Mutating a minibinder against a tail fiber domain-containing protein

The target is a tail fiber domain-containing protein from Enterobacterales, and the sequence shown may be just one of its domains.

Target sequence: MITNDHKAKCVYPVAKHEVGHWLAAYKLGWNPREIGIRVPESENTHHSYAMTSFKTKLNNITDVRSYARGRVMVLYSGMYSEYCNGRDFDMDGIMRSIKPDGGAYSDFWKAEEIYFFYYNTIDNPLSWDKEFGLIANDVKELILANHNFLHSVSEYITNMSTHIGQVIKVSSDELERLYKSSTC

Starting binder sequence: MDEEALYYLRLFRRFRFAQVIGVELDPDSREILRRNKDRALRKFSRYFDPEELREMREAFERL

A model of the two together, with the target as the first chain:
């Protein structure tokens, strides 16, 4: 049995990270699949996931640009969800999470590679930093607007956790149901 | 990209991200970038066009 302290420090943040990915994909209309949370041994050591990838036809440069932008948003939404308290963001926490041993390291580098691709599709772009800032602001707005949903699902998952290595899966149907009930 | 170039690029990108979100990169990483600015830019010159390199150089001035 894991302690309430372990749940709060290790399970809840991981769950919120993955629900953040799911939420972003859902709001983009991408029909994400399930999330899977593996109860970690310690902070920043986890093998959890959200099934947000999908296949689609990209028929022109506008479709490609929109898809690339959406992928960047989905990837950043994990860390922004994890470090949101409902009113503000722990930006230092985000910076720690993208270091090589951090839980968002992989998300960050995937997002960076896709962002360069996205940037190269823009006609008459702002600077790299400014165009990125627009995406980051959209992510922050999405996460803040939906914090109650993110929190509720994360608590639900955390309350099911009992031991290190346990795998908790939440289906897309269940997540949609929870989302719709949170917005009534 | 060679391993050393990639190492510096990863550090540099974390620095740029910190600037966008309004926080400081950790002191050890900042020091590595500061000490290795010229070497990193020489490595980057093989992979990035002149406009990108100018923007990178300007970002290094803010370290």
């Amino acid at each position: 049995m894991i302690t309430n302290d372990h749940k709060a420090k290790c399970v809840y943040p991981v769950a919120k990270h993955e629900v953040g990915h799911w939420l972003a994909a859902y709001k983009l209309g991408w029909n994400p699949r399930e999330i899977g949370i593996r109860v970690p041994e310690s902070e920043n050591t986890h093998h959890s996931y959200a099934m947000t990838s999908f296949k689609t036809k990209l028929n022109n440069i506008t479709d490609v640009r929109s898809y690339a932008r959406g992928r960047v948003m989905v990837l950043y939404s994990g860390m922004y969800s994890e470090y949101c308290n409902g009113r503000d963001f722990d930006m230092d926490g985000i910076m720690r999470s993208i270091k090589p041993d951090g839980g968002a390291y992989s998300d960050f580098w995937k997002a960076e590679e896709i962002y360069f691709f996205y940037y190269n599709t823009i006609d008459n772009p702002l600077s790299w930093d400014k165009e990125f800032g627009l995406i980051a602001n959209d992510v922050k707005e999405l996460i803040l607007a939906n914090h109650n949903f993110l929190h509720s699902v994360s608590e639900y998952i955390t309350n099911m956790s009992t031991h290190i290595g346990q795998v908790i899966k939440v289906s897309s149907d269940e997540l949609e149901r929870l989302y719709k009930s949170s917005t009534c | 990209m060679d391993e050393e170039a990639l190492y510096y690029l990863r550090l540099f990108r974390r620095f740029r991200f910190a600037q966008v979100i309004g926080v400081e990169l950790d002191p050890d990483s900042r020091e590595i970038l500061r000490r290795n600015k010229d070497r990193a830019l020489r490595k980057f010159s093989r992979y990035f066009d002149p406009e990108e390199l100018r923007e990178m150089r300007e970002a290094f001035e803010r370290l």

Every structure and every effect on binding described here comes from computation, not from an experiment.

Variant 1. E24K reverses a charge in the loop after the binder's first helix, where E24 has no consistent contact with the target. In predicted binding, the variant roughly matches the starting sequence, which remains the working design. K24 finds no lasting partner either. A side chain that does not engage the target probably has little to gain or lose from a change of charge.

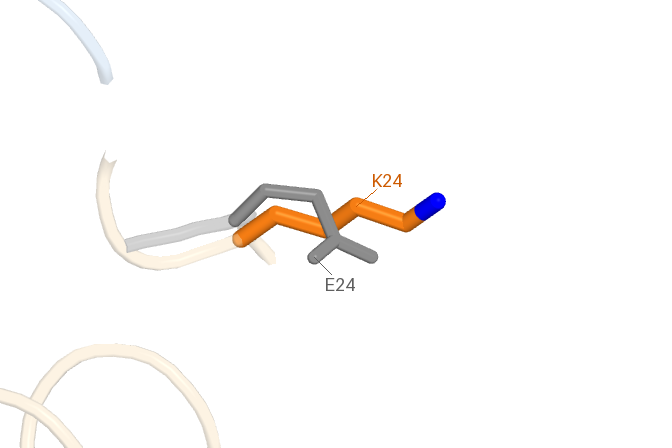
E24K, with the old side chain in gray and the new one in orange; target residues are blue in these close-ups, but none is near enough to appear here. Only one of the repeated predictions is pictured each time, with dashes for its possible hydrogen bonds; the text goes by what most predictions agree on, which may be fewer bonds.

Variant 2. R10K+L25K changes two binder positions. R10, in the first helix, hydrogen-bonds to the target's Y105 and lies against W109, while L25, in the loop, only grazes the target's M95. The short version: likely much worse binding, so neither mutation is kept. The variant has no reliably modelled position on the target, leaving no new contacts to inspect. Lysine lacks arginine's flat, hydrogen-bonding guanidinium group, and K25 puts a charge where a hydrophobic side chain may have supported the loop. Either could be responsible.

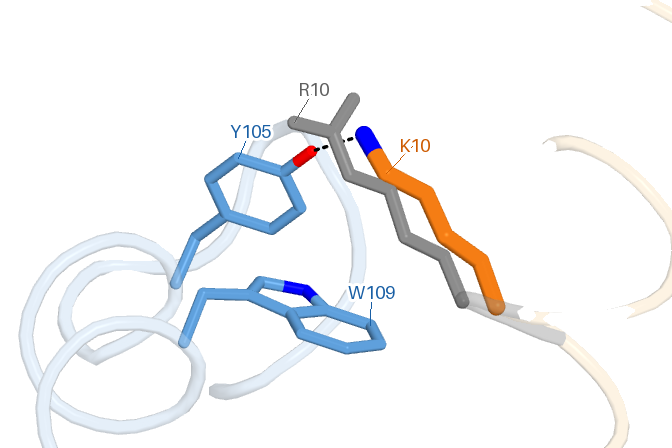
The R10K mutation beside target residues Y105 and W109.

Variant 3. D26W replaces a loop aspartate that forms a salt bridge with the target's K99. The variant's predicted affinity decreases sharply, and the working design is unchanged. No trustworthy bound arrangement emerges. Tryptophan cannot pair with the lysine's charge, and its large ring system may crowd the interface or distort the loop, so the lost salt bridge need not be the whole explanation.

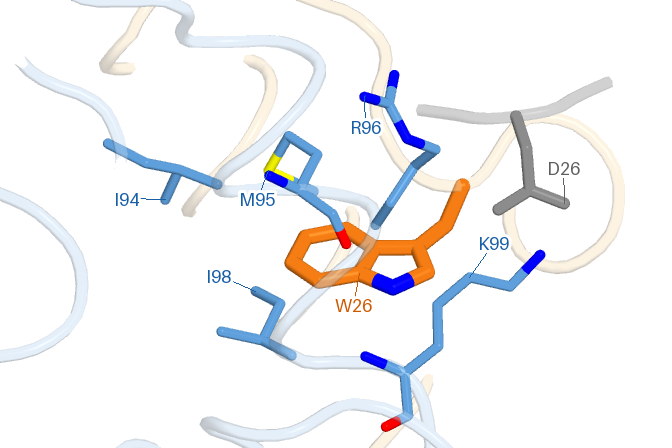
D26W overlaid on the earlier design's pose, with target residues I94, M95, R96, I98 and K99.

Variant 4. R10Q+V20A alters two residues of the first helix: R10, which meets the target's Y105 and W109, and V20, which rests on its D129 and F132. Applied to this binder, the pair is predicted to be highly beneficial, and it becomes the working design. Q10 gives up the Y105 hydrogen bond and sits against P100 and W109, while A20 keeps both of valine's partners. Elsewhere, the binder's L9 now reaches W109, R13 reaches F108 and R16 reaches W128, although R16 loses its salt bridge to D129 and I21 leaves M95. These scattered changes suggest that the helix settles a little differently, perhaps because smaller side chains let it fit more closely. Alanine also favors a helix more than valine does. Neither mutation is tested alone, so the credit belongs to the pair.

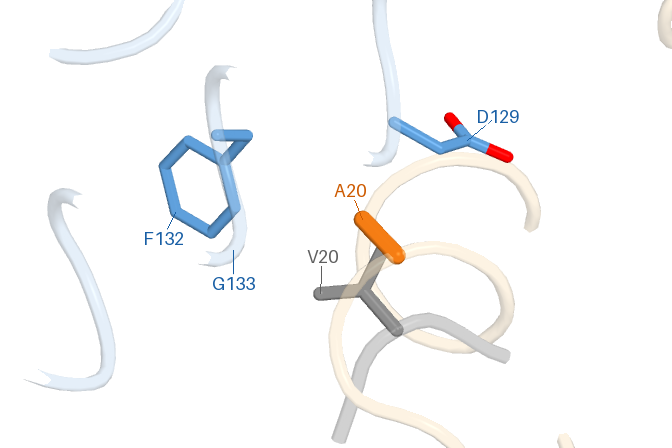
The V20A mutation with target residues D129, F132 and G133.

Variant 5. R13M removes a first-helix arginine that lies along the target's F108, W109 and E112 and forms a salt bridge with E113. With R13M introduced, modelled affinity falls steeply, and R13 stays. M13 retains F108 and E112 and picks up F116 and W128, but loses W109 and E113. Salt bridges appear from the binder's R16 to D129 and from its D26 to K99, while its E52 leaves F116. The new contacts evidently do not compensate. This patch mixes aromatic rings with acids, and arginine probably suits it by offering both a long chain for packing and a positive tip. Methionine supplies only the chain.

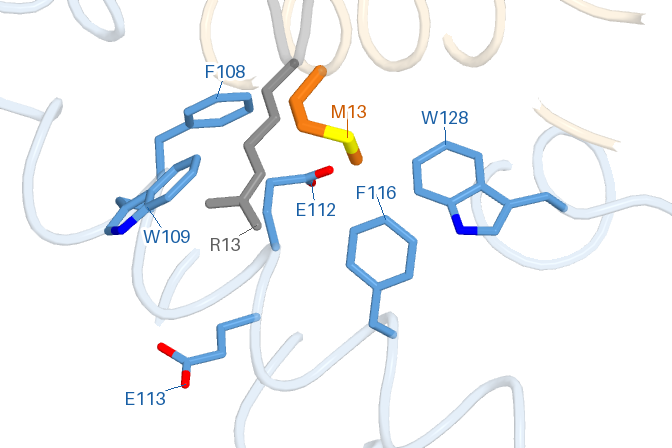
R13M among target residues F108, W109, E112, E113, F116 and W128.

Variant 6. R62I changes a residue near the end of the binder's third helix, where R62 forms a salt bridge with the target's D129. As far as predicted binding goes, R62I is about neutral, and it is not carried forward. I62 makes no persistent contact with the target. The bridge therefore seems to be worth little, as is common for exposed charge pairs that must compete with water.

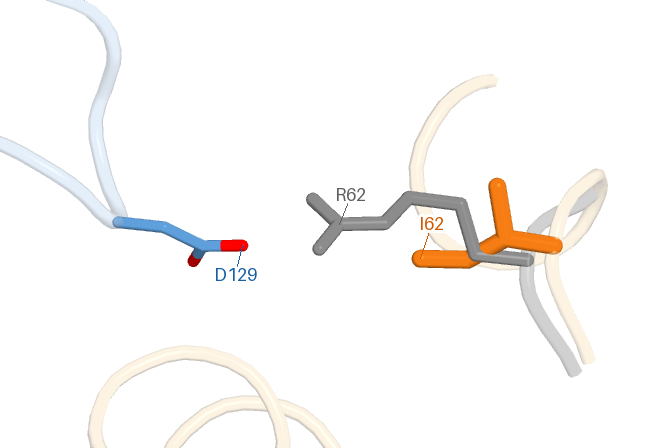
R62I and the target's D129.

Variant 7. R16Q shortens and neutralizes a first-helix residue that lies against the target's W128. The variant is predicted to underperform the working design by a wide margin and is set aside. Q16 still touches W128. The binder's Q10 gains a hydrogen bond to Y105, R13 gains F116 and D26 pairs with K99, but R13 loses its salt bridge to E113 and E52 loses F116. A positive group may be valuable beside the tryptophan ring and the acidic D129, even without a steady salt bridge. The disturbance at R13 could also contribute.

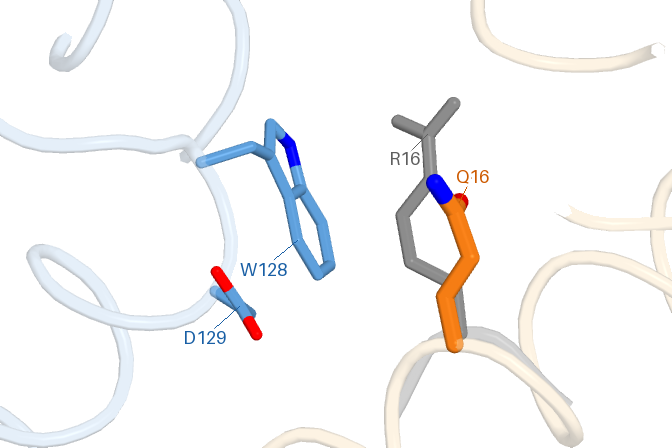
R16Q next to target residues W128 and D129.

Variant 8. R16Y+V23G replaces the same arginine at W128 together with the loop residue V23, which covers the target's M91 and M95. In brief, binding is likely to be far weaker, and both original residues stay. The variant cannot be placed on the target with confidence. Tyrosine, like glutamine, removes the charge at position 16, while glycine strips away a hydrophobic contact and loosens the loop. Both are plausible costs, and this variant cannot separate them.

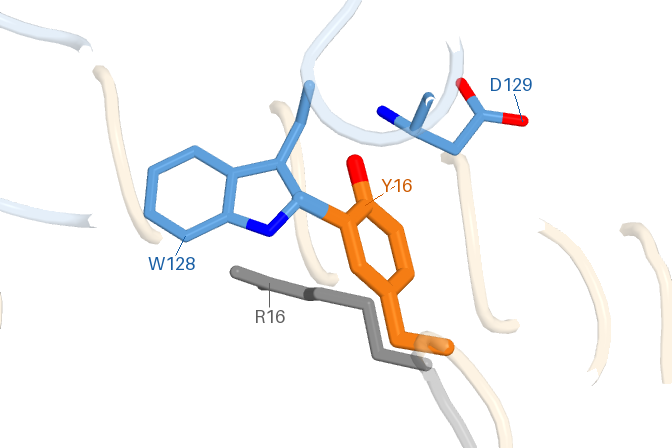
The R16Y mutation with target residues W128 and D129.

Variant 9. A18L enlarges a first-helix alanine that touches the target's M95. The variant's computed affinity decreases greatly, so A18 is retained. There is no dependable model of the complex. Leucine would be a reasonable chemical partner for methionine, which makes size the likelier problem. Where a methyl group already reaches the target, three more carbons may push the helix away.

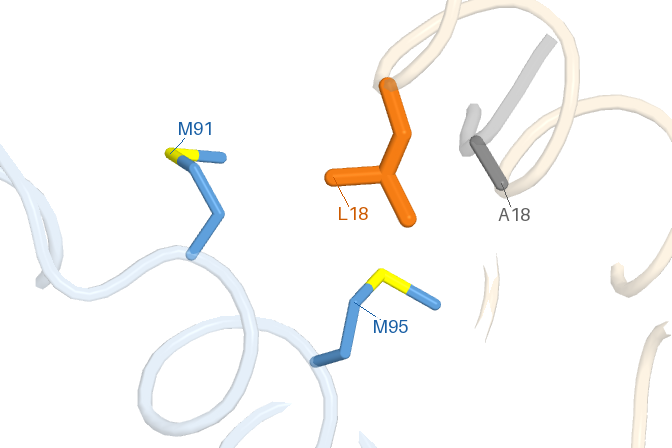
A18L near target residues M91 and M95.

Variant 10. R14M replaces a first-helix arginine that runs along the target's I98, K99 and F108, with its positive charge close to that of K99. In this binder, R14M is predicted to be severely detrimental, and it is dropped. No convincing bound structure results. Removing a repulsion while keeping a long side chain sounds helpful, but the arginine apparently offers something that methionine cannot. One possibility is its polar tip, which can interact with water or an aromatic ring.

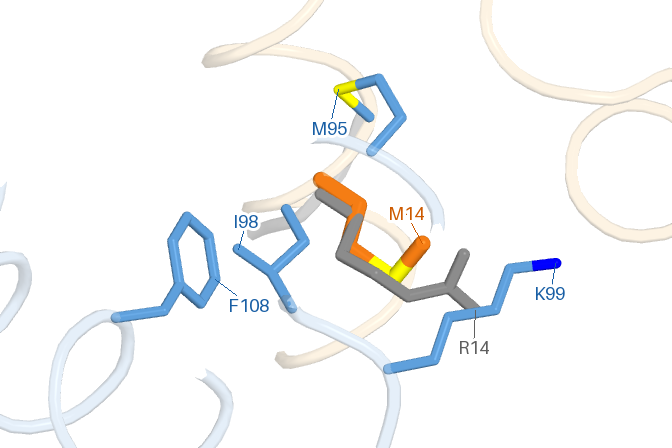
R14M with target residues M95, I98, K99 and F108.

Variant 11. L9M exchanges one hydrophobic side chain for another in the first helix, where L9 leans on the target's W109. With L9M in place, expected affinity falls a long way, and the working design keeps its leucine. M9 still touches W109, and the binder's L6 now does too, so the contacts do not explain the loss. Branched leucine may fit the ring better than flexible methionine, but that is conjecture.

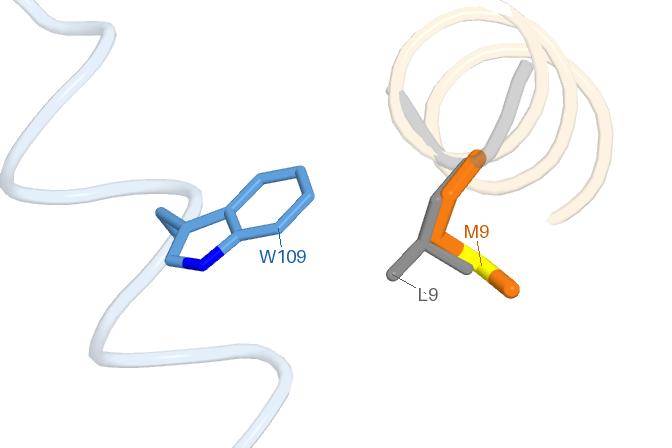
L9M beside the target's W109.

Variant 12. R13N+F17W changes two well-connected residues of the first helix. R13 contacts the target's F108, W109, E112 and E113, while F17 sits in a hydrophobic pocket formed by Y76, I94, M95, I98, F108 and F132. For binding the target, the pair is predicted to be very harmful, and neither mutation is adopted. The binder's placement becomes uncertain. Asparagine lacks both the reach and the charge of arginine, and tryptophan may be too large for the pocket. Since R13M was already costly alone, this result cannot establish that tryptophan is excluded at position 17.

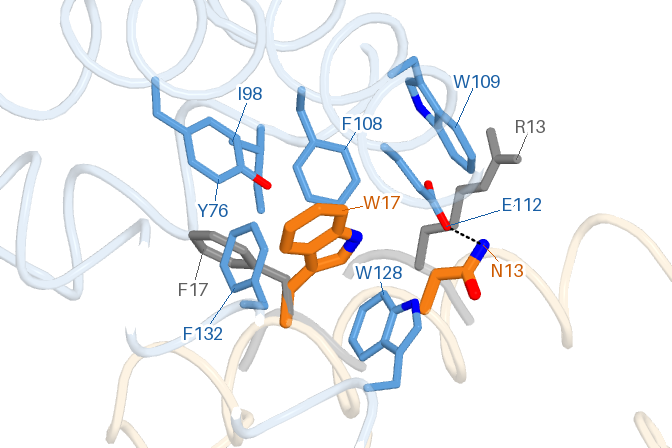
R13N+F17W with target residues Y76, I98, F108, W109, E112, W128 and F132.

Variant 13. E52T changes a glutamate in the binder's third helix that rests against the target's F116. The variant is predicted to outperform the working design and takes its place, now carrying R10Q+V20A+E52T. T52 keeps the F116 contact, and the binder's R16 regains its salt bridge with D129. An uncharged side chain is probably a better neighbor for the phenyl ring, particularly on a part of the target that also carries the acidic E112 and E113. The restored bridge may help as well.

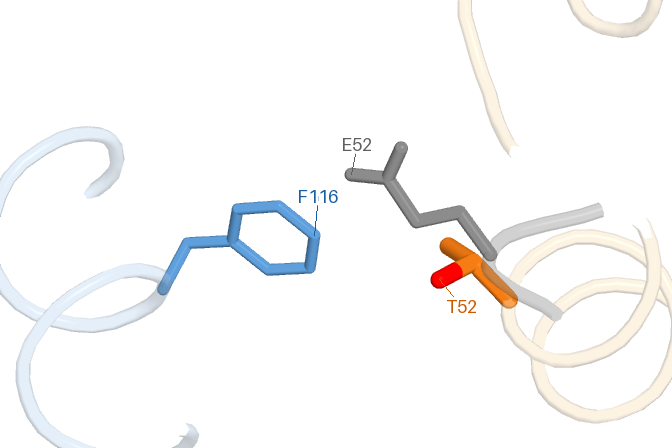
E52T and the target's F116.

Variant 14. R14Q returns to the binder arginine that lies along I98, K99 and F108, near the positive charge of K99. Put simply, it likely binds worse, so R14 stays. Q14 keeps I98 and hydrogen-bonds to K99, as the binder's S29 now does too, but the F108 contact is gone. The predicted loss is smaller than with methionine, although the two were made in slightly different working designs. Together they suggest that this site wants a polar end as well as reach, and that arginine's contacts outweigh its repulsion from K99.

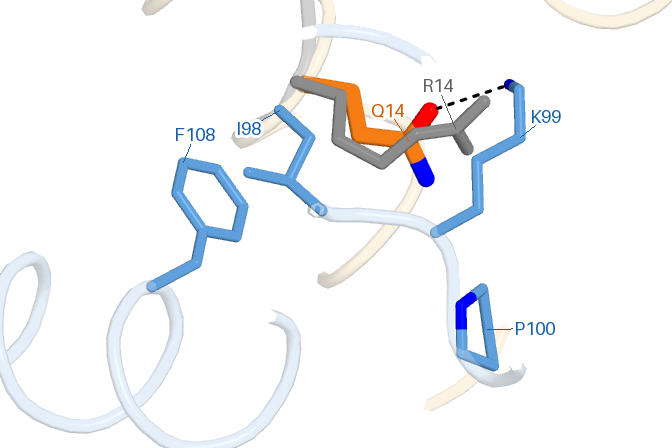
R14Q with target residues I98, K99, P100 and F108.

Variant 15. L6A+F17E alters two hydrophobic residues of the first helix. L6 touches the target's W109, and F17 fills the pocket lined by Y76, I94, M95, I98, F108 and F132. The variant's modelled affinity decreases drastically, and both mutations are discarded. No credible complex is obtained. F17E is the stronger suspect, because burying a carboxylate among nonpolar side chains strips it of water without supplying a countercharge. Trimming L6 may add to the damage, however, and neither change is isolated.

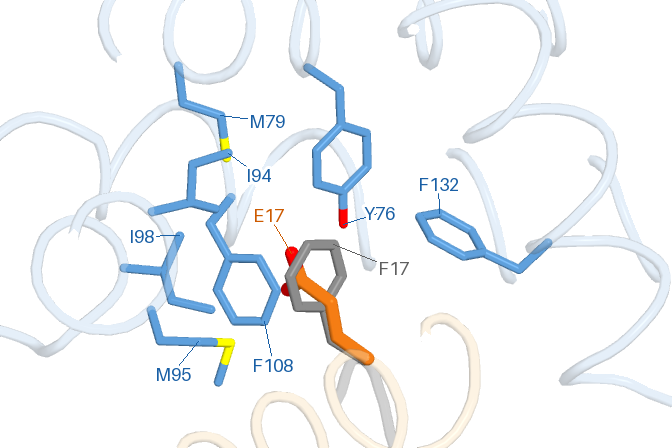
F17E overlaid on the earlier design's pose, with target residues Y76, M79, I94, M95, I98, F108 and F132.

Variant 16. F48Y+T52M changes two binder residues near the target's F116: the loop residue F48 just brushes it, and T52, in the third helix, rests on it. Applied to the working design, the pair is predicted to be about neutral and is not adopted. Y48 has no regular target contact, while M52 keeps F116. Unless the two effects cancel, position 52 seems to accept uncharged side chains of quite different shapes. That fits the idea that the gain from E52T came from removing the charge.

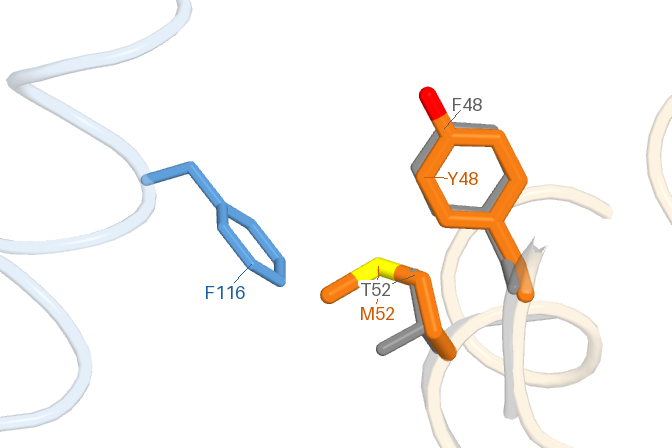
F48Y+T52M beside the target's F116.

The best design overall is variant 13, which carries R10Q+V20A+E52T. It is predicted to bind far better than the starting sequence, and its interface is modelled with confidence.

Final binder sequence: MDEEALYYLQLFRRFRFAQAIGVELDPDSREILRRNKDRALRKFSRYFDPETLREMREAFERL

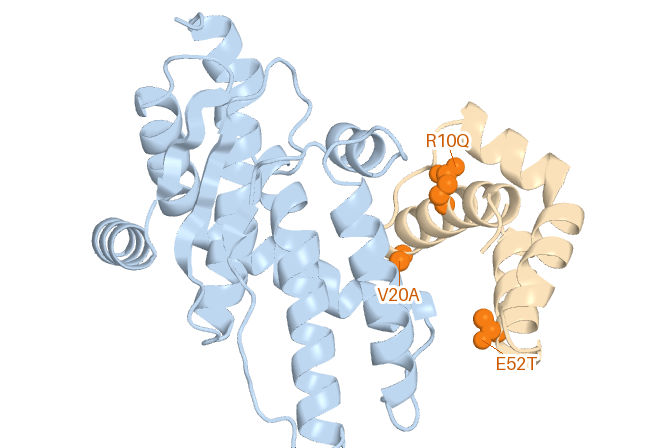
The final complex, with the target in pale blue, the binder in pale orange and the side chains that differ from the start as orange spheres.

For this target, the predictions favor an interface carried mainly by the binder's first helix. At its center, F17 fills the pocket of Y76, I94, M95, I98, F108 and F132, though its importance is inferred from its contacts and from double mutants. Around it, the binder's I21 and V23 cover M91, with I21 also touching F132 and V23 touching M95. Small residues are favored nearby: A18 against M95, and A20 against D129 and F132, the latter supported only in combination with Q10. Toward the start of the helix, L6, L9 and Q10 gather around the target's W109, and leucine is strongly preferred to methionine at position 9.

The predictions also favor three binder arginines that combine packing with a charged tip: R13 at F108, W109, E112 and E113, R14 along I98, K99 and F108, and R16 at W128 and D129. On the third helix, they favor an uncharged residue at position 52 against F116, while positions 24 and 62 appear tolerant. They argue against neutralizing those three arginines, adding bulk at position 18, putting tryptophan at position 26 and, less directly, placing a charge in the F17 pocket.